The target was a bacterial RloB domain-containing protein, and the binder was a nanobody, numbered sequentially along its chain.

Target sequence: MLTTILLVGEGKTEFVFLSHLKSLYIQRNCGIKLTIRNARGKGPEHIVDFAVRQRYNAAYDRVAVLLDTDLAWPDATKKKARKNKLTLLGSTPCIEGFLLDILAQYVPPETPACKQRCTDIIAGSLLEQESFQTQFTQELLEARRSDIAILDELLKYFE

Starting nanobody sequence: QVQLQESGGGLVQAGGSLRLSCAASGSISSFDSMGWYRQAPGKQREFVAISVLDAELYAGSVKGRFTISRDNAKNTVYLQMNSLEPEDTAVYYCNVYIRRREYWGQGTQVTVSA

Predicted structure:
């Protein structure tokens, strides 16, 4: 009856964005209990290790990890994710690039340029959930998911 | 092939208003985003506003004074500029994305006199 889901983000920006999605899509008594964790780390190995430890500490039906793609994911890390039934979701090149893609804006190939461009066009701090409420609406996300495969896949965890 | 034509620029006194229009023509399916940028002499082009479905984003310097809107039937985006200040003087450029491709207009001059 109740589906238990864990979503793990690399840092604070991912955590805040995922929390925003939770606030948009998850209502009490909707048959889903969704938990978001901030891995507070660098690199895909650390984040996957963190998610594996979280899965040992509690039973989850589904676990996904949101990772930047600006660094290649080592084969060993991908194998560990598969063995522990973790789905890896990639934001290109980083979370800021993913946010720009949702806004139908140019996505620079380098992470520093994505961060600067977000500062230029997104009001407020990406470390505060309030900044997402008016700029990343449910209607926008639903419209954009048809064009952005990783967004569509991510949003399915909130259904 | 998409072409953008801005109009509505001109000379206005401080405190005044202008409405810019940008009409898109050519093979147009649907807009991913529609927006405005501006460039003052000697400065880099800067963001002014974008409209993506029901989301509207504004530069801090224009929020509350400028309003972006669109008429999808006419493939046109508008920028209503109120309470204009001399610092708003710039060439204003229309920017649209259609199926992930970026298009720019030629620009329209807005000059705000003290």
């Amino acid at each position: 009856m109740l589906t238990t889901i864990l979503l793990v983000g690399e840092g604070k920006t991912e955590f805040v964005f995922l929390s925003h999605l939770k606030s948009l899509y998850i209502q009490r008594n909707c048959g889903i209990k969704l938990t978001i964790r901030n891995a507070r780390g660098k690199g895909p190995e650390h984040i996957v290790d963190f998610a594996v430890r979280q899965r040992y500490n509690a039973a989850y039906d589904r676990v996904a990890v949101l990772l930047d793609t600006d660094l290649a994911w080592p084969d060993a890390t991908k194998k560990k994710a598969r063995k522990n039934k973790l789905t890896l979701l990639g934001s290109t090149p980083c979370i800021e690039g993913f946010l720009l893609d949702i806004l139908a804006q140019y996505v620079p190939p380098e992470t520093p340029a994505c961060k600067q461009r977000c500062t230029d066009i997104i009001a407020g701090s990406l470390l505060e959930q309030e900044s997402f409420q008016t700029q990343f609406t449910q209607e926008l996300l639903e419209a954009r998911r048809s064009d952005i495969a990783i967004l569509d896949e991510l949003l399915k965890y909130f259904e | 092939q998409v072409q953008l034509q801005e109009s509505g620029g001109g000379l206005v006194q401080a405190g005044g208003s202008l409405r810019l229009s940008c009409a898109a023509s050519g093979s147009i399916s649907s807009f991913d985003s529609m927006g405005w940028y501006r460039q003052a002499p000697g400065k880099q082009r800067e963001f002014v506003a974008i409209s993506v479905l029901d989301a509207e984003l504004y530069a801090g310097s224009v929020k509350g004074r400028f309003t972006i809107s669109r008429d999808n039937a006419k493939n046109t985006v508008y920028l209503q500029m109120n309470s204009l200040e001399p610092e708003d003087t710039a060439v204003y450029y229309c920017n649209v994305y259609i199926r992930r491709r970026e298009y720019w207009g030629q620009g329209t001059q807005v000059t705000v006199s003290a």

All structures and binding effects described here were computed, and none were measured.

## Mutant 1: positions 32 and 54

With asparagine in place of Asp32 and glutamate in place of Asp54, the binder was predicted to bind less tightly than the parent sequence, here the starting design. In CDR1, Asp32 had lain near the target's like-charged Asp147, and the neutral asparagine made no steady contact. In CDR2, Asp54 had packed against the target's Thr137 and hydrogen-bonded to it. The longer glutamate gave up both contacts and rested against the target's Glu139, still acid beside acid.

Elsewhere, some packing was gained, but the binder's Ser33 lost a hydrogen bond, and its Val52 and Leu53 lost hydrophobic contacts. These losses may have outweighed any relief of repulsion, though neither swap could be blamed alone.

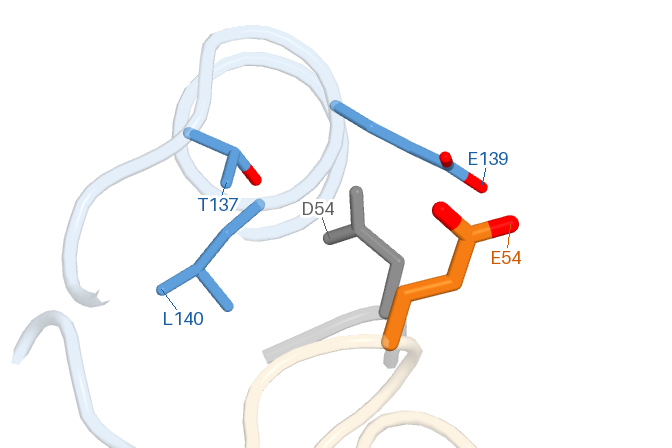
Glutamate in place of Asp54 near the target's Thr137, Glu139 and Leu140, with the old side chain gray, the new one orange and target residues blue. Each close-up shows one of several predicted models, with close polar atoms joined by dashes; some don't hold up in repeat predictions, and the text doesn't count them.

## Mutant 2: positions 33 and 50

Asparagine in place of Ser33, with aspartate in place of Ile50, fell far below the parent sequence in predicted binding. No reliable bound arrangement emerged. In the parent, Ser33 of CDR1 had hydrogen-bonded to the target's Gln105 and the backbone of its Ala104, while Ile50 of CDR2 had packed against the same glutamine. A larger residue at 33 might have crowded this target loop, and a charge at 50 might have been costly to bury.

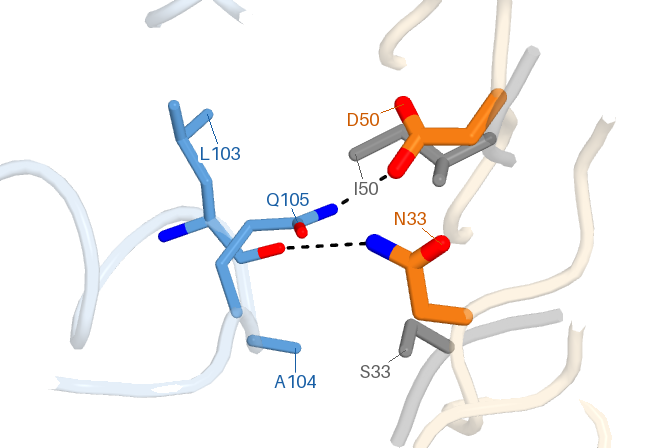
Asparagine in place of Ser33 and aspartate in place of Ile50, with the target's Leu103, Ala104 and Gln105.

## Mutant 3: position 28

Threonine in place of Ile28 was expected to strengthen binding, and this mutant became the parent sequence. Neither residue at this CDR1 position touched the target steadily, but the binder's Asp32 gained a salt bridge with the target's Arg144. The smaller, more polar side chain may have let CDR1 settle differently, making the benefit indirect.

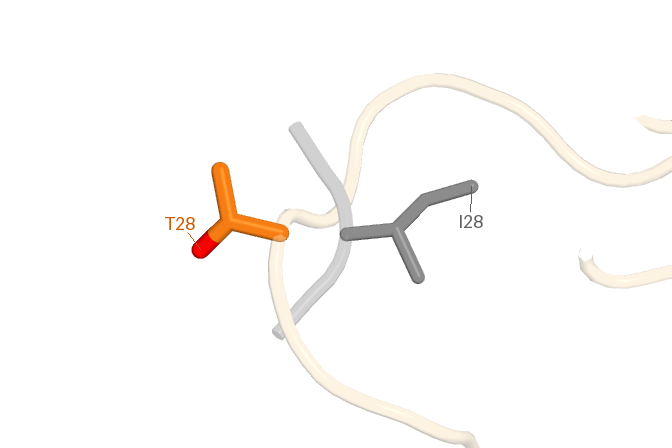
Threonine in place of Ile28, with no target residue close enough to be drawn.

## Mutant 4: positions 52 and 58

The predicted effect of serine in place of Val52 and aspartate in place of Tyr58, both in CDR2, was much weaker binding. Val52 had packed against the target's Leu103 and Leu140, two helical residues well suited to a nonpolar partner. The mutant docked differently, with Ser52 lying against the target's Gln105 and hydrogen-bonding to the backbone of its Tyr106. Position 58 made no steady contact in either design. Loss of the hydrophobic anchor was a plausible cause, although removing the tyrosine could also have disturbed the binder.

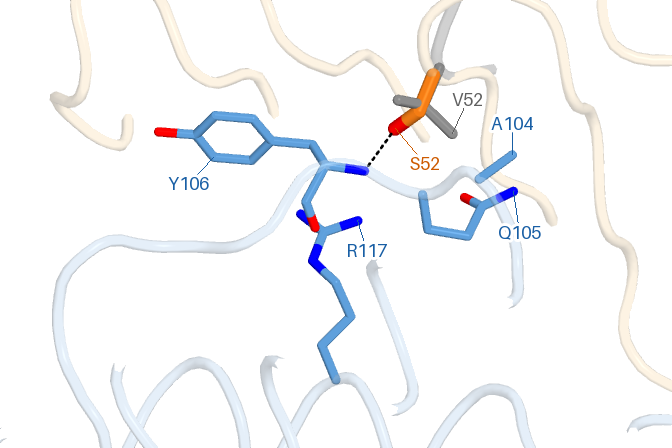
Serine in place of Val52, with the old binder laid onto the new pose beside the target's Ala104, Gln105, Tyr106 and Arg117.

## Mutant 5: position 33

Given isoleucine in place of Ser33, the binder was predicted to hold the target far less tightly, and the model could not place it with confidence. Isoleucine had no hydroxyl to continue serine's hydrogen bonds to the target's Ala104 and Gln105, and it added branched bulk. Because this swap came alone, it showed that a change at 33 was enough to undo the modelled complex.

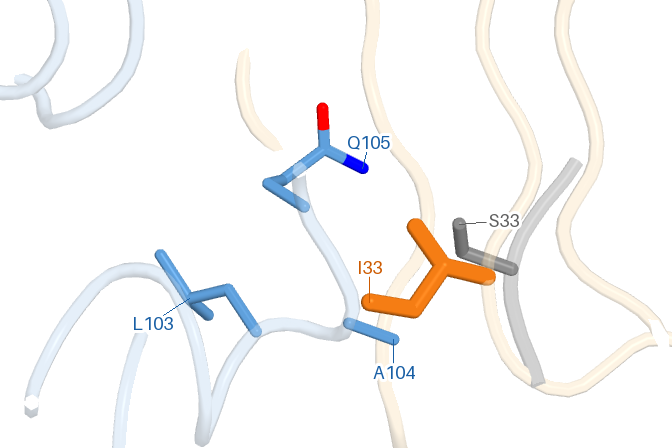
Isoleucine in place of Ser33, laid onto the earlier design's pose beside the target's Leu103, Ala104 and Gln105.

## Mutant 6: position 97

Asparagine in place of Tyr97 outperformed the parent sequence in predicted binding and was carried forward. This CDR3 tyrosine had packed along the target's Ala104, Gln105 and Tyr106, hydrogen-bonding to the backbone of the last two. Asparagine kept the packing on Gln105 and the bond to Tyr106, and the binder's Glu102 now also lay against that target tyrosine.

The binder lost its Asp32 salt bridge, as well as hydrogen bonds from its framework Tyr37 to the target's Gln105 and Arg117. The contacts therefore did not readily explain the gain. A compact amide may simply have fitted the target loop more comfortably than an aromatic ring.

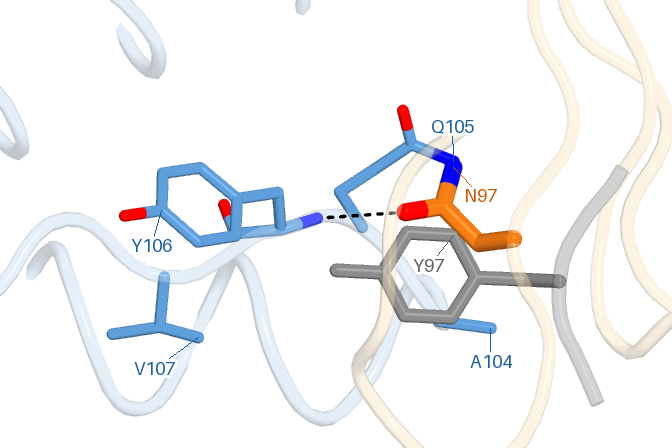
Asparagine in place of Tyr97, beside the target's Ala104, Gln105, Tyr106 and Val107.

## Mutant 7: positions 28 and 55

Serine in place of Thr28, together with threonine in place of Ala55, was expected to strengthen binding, and both swaps entered the parent sequence. Position 28 still had no steady partner. In CDR2, however, Thr55 packed against the target's Gln135, where alanine had made no lasting contact, and the binder's Asn97 gained packing on the target's Ala104. Threonine's extra reach offered a reasonable explanation, but neither swap was tested alone.

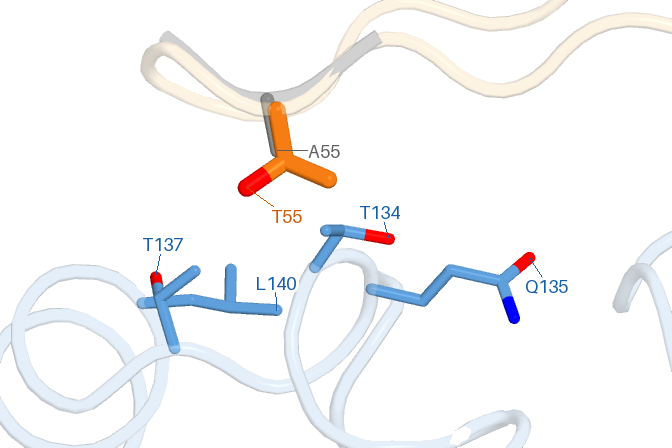
Threonine in place of Ala55, near the target's Thr134, Gln135, Thr137 and Leu140.

## Mutant 8: position 102

The predicted effect of methionine in place of Glu102 was weaker binding. This CDR3 glutamate had both packed on the target's Tyr106 and formed a salt bridge with its Arg117. Methionine preserved the packing but could not pair with the arginine. The binder's Phe47 also lost contact with the target's Asp120, and its Asn97 with the target's Ala104 and Gln105, suggesting that the charge pair had helped to seat neighboring parts of the interface.

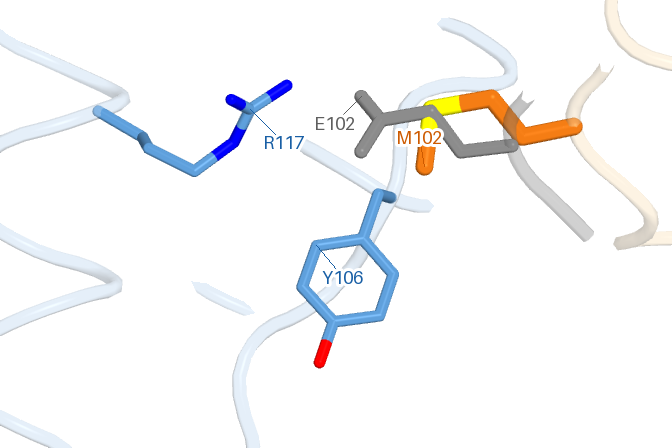
Methionine in place of Glu102, beside the target's Tyr106 and Arg117.

## Mutant 9: positions 30 and 54

With threonine in place of Ser30 and serine in place of Asp54, the binder was predicted to bind about as tightly as the parent sequence, which was retained. Position 30, in CDR1, had no steady contact before or after. Asp54 had by now no steady partner either, whereas serine hydrogen-bonded to the target's Glu139. Meanwhile, the binder's Asn97 lost its packing on the target's Gln105.

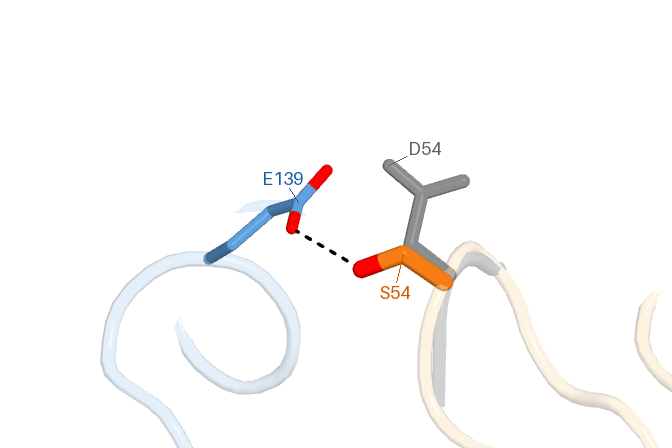
Serine in place of Asp54, beside the target's Glu139.

## Mutant 10: position 54

Serine in place of Asp54, on its own, roughly matched the parent sequence in predicted binding and was not kept. The hydrogen bond to the target's Glu139 formed again, this time with no loss elsewhere. A hydroxyl was chemically a better neighbor for glutamate than another acid, but the bond may have been worth little if water could satisfy both groups equally well.

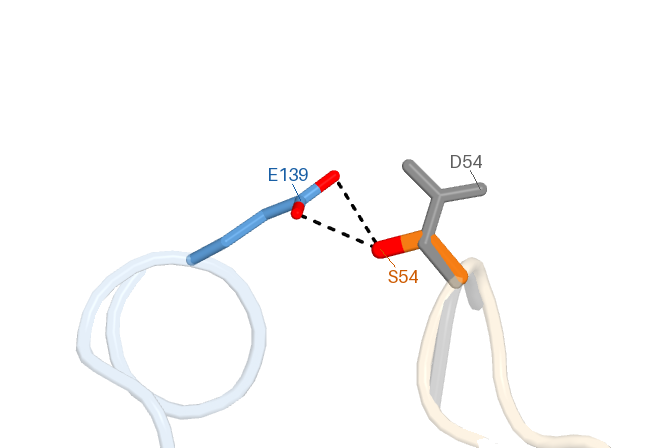
Serine in place of Asp54 as a single swap, with the target's Glu139.

## Mutant 11: positions 30 and 56

Threonine in place of Ser30, paired with lysine in place of Glu56, was expected to leave binding essentially unchanged, and the parent sequence stood. Neither position engaged the target steadily, even with the charge reversed at 56 in CDR2. The binder's Asn97 again lost its packing on the target's Gln105, at no evident cost.

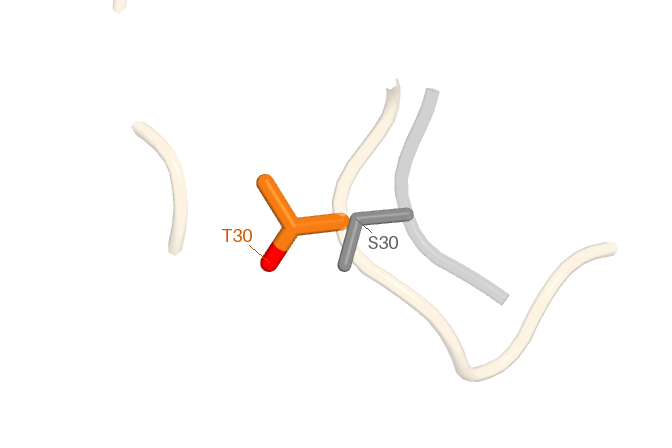
Threonine in place of Ser30, with no target residue near enough to be shown.

## Mutant 12: position 56

The computed effect of lysine in place of Glu56 alone was neither stronger nor weaker binding, so the parent sequence remained. The lysine found no target partner, and the same Asn97 contact disappeared from the binder. In contrast to Glu102, a charge without a partner appeared to matter little.

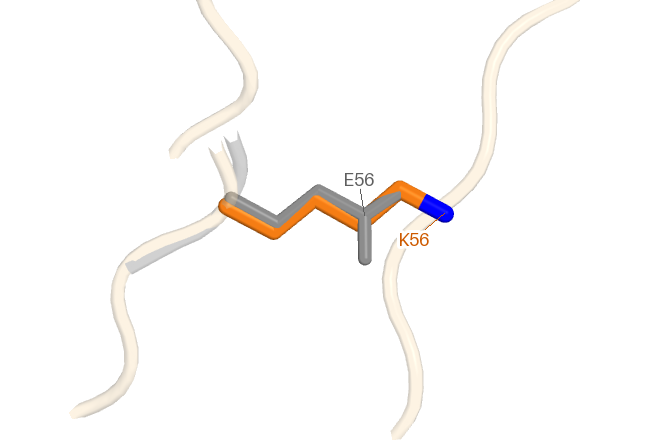
Lysine in place of Glu56, with no target residue within drawing range.

## Mutant 13: position 33

With leucine in place of Ser33, the binder was predicted to bind far less tightly, and no dependable complex was obtained. Serine had been packing on the target's Ala104 as well as hydrogen-bonding to its backbone and to the target's Gln105. Leucine, like isoleucine, was larger and could not make those side-chain bonds. All three replacements at 33 were consistent with a tight site needing a small hydroxyl-bearing residue, although asparagine had been tried only alongside another swap.

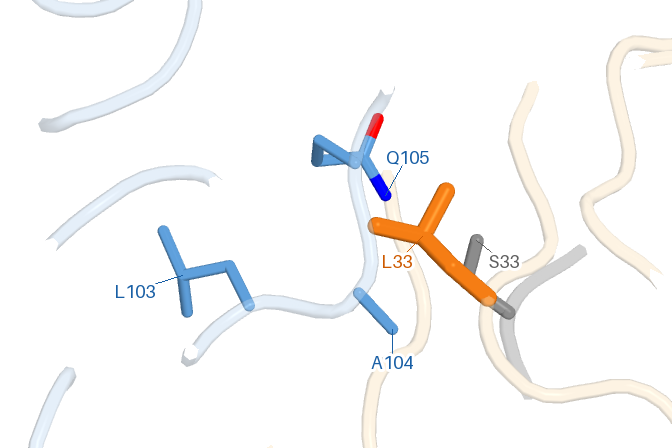
Leucine in place of Ser33, laid onto the earlier design's pose with the target's Leu103, Ala104 and Gln105.

## Mutant 14: position 98

Leucine in place of Ile98 stood about level with the parent sequence in predicted binding and was not adopted. Although adjacent to the binder's Asn97 in CDR3, neither side chain made steady contact with the target. Exchanging one hydrophobic isomer for another presumably left the loop much as it was.

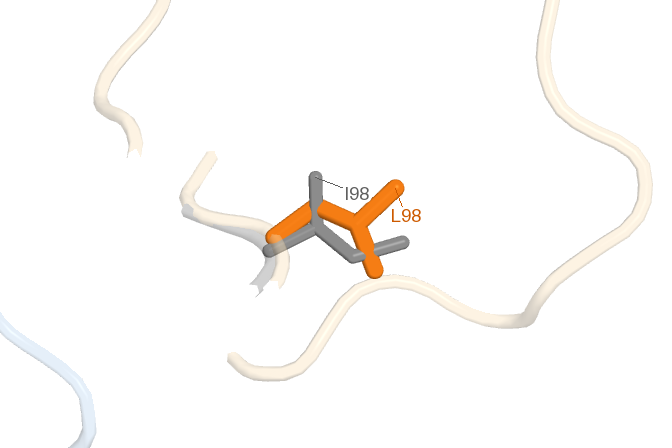
Leucine in place of Ile98, with no target residue close enough to appear.

## Mutant 15: position 50

Proline in place of Ile50 was expected to weaken binding greatly. Where isoleucine had packed against the target's Gln105, proline only grazed it. The binder's Phe47 also lost its contact with the target's Asp120, and its Thr55 with the target's Gln135. Proline, with its constrained backbone and missing amide hydrogen, may have distorted the start of CDR2. Like the earlier aspartate, it also removed a branched nonpolar surface.

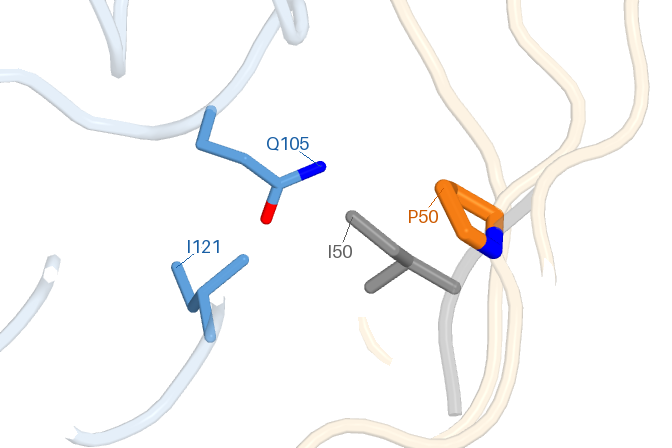
Proline in place of Ile50, near the target's Gln105 and Ile121.

## The final design

The best design overall was mutant 7, which carried serine in place of Ile28, threonine in place of Ala55 and asparagine in place of Tyr97. Its interface was modelled with confidence, and its predicted binding was far better than that of the starting design.

Final sequence: QVQLQESGGGLVQAGGSLRLSCAASGSSSSFDSMGWYRQAPGKQREFVAISVLDTELYAGSVKGRFTISRDNAKNTVYLQMNSLEPEDTAVYYCNVNIRRREYWGQGTQVTVSA

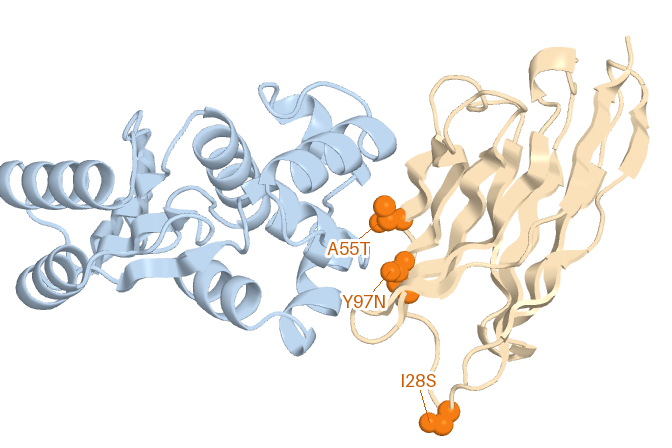
The whole final complex, with the target pale blue, the binder pale orange and side chains that differ from the start shown as orange spheres.

## What the predictions favored

At the target loop from Ala104 to Tyr106, the predictions favored a small hydroxyl at binder position 33, a branched hydrophobic residue at 50 and a compact amide at 97. Beside that loop, the binder's Val52, Leu53, Leu57 and framework Phe47 covered a nonpolar surface formed by the target's Leu103, Ile121, Ile122, Leu140 and Ala143, while the binder's Thr55 reached the target's Gln135. Of the four nonpolar binder residues, only Val52 was varied.

Charges appeared useful where they had partners. An acid at binder position 102 was favored opposite the target's Arg117, and the binder's Arg100, never varied, paired with the target's Asp101. Threonine was favored over isoleucine at binder position 28, where serine also served, while the swaps at 30, 56 and 98, and serine at 54, made little difference.

The predictions argued against bulk at binder position 33, proline at 50 and loss of the charge at 102. Less certainly, because these came in paired swaps, they also disfavored an acid at 50, a polar residue at 52 and a longer acid at 54 beside the target's Glu139.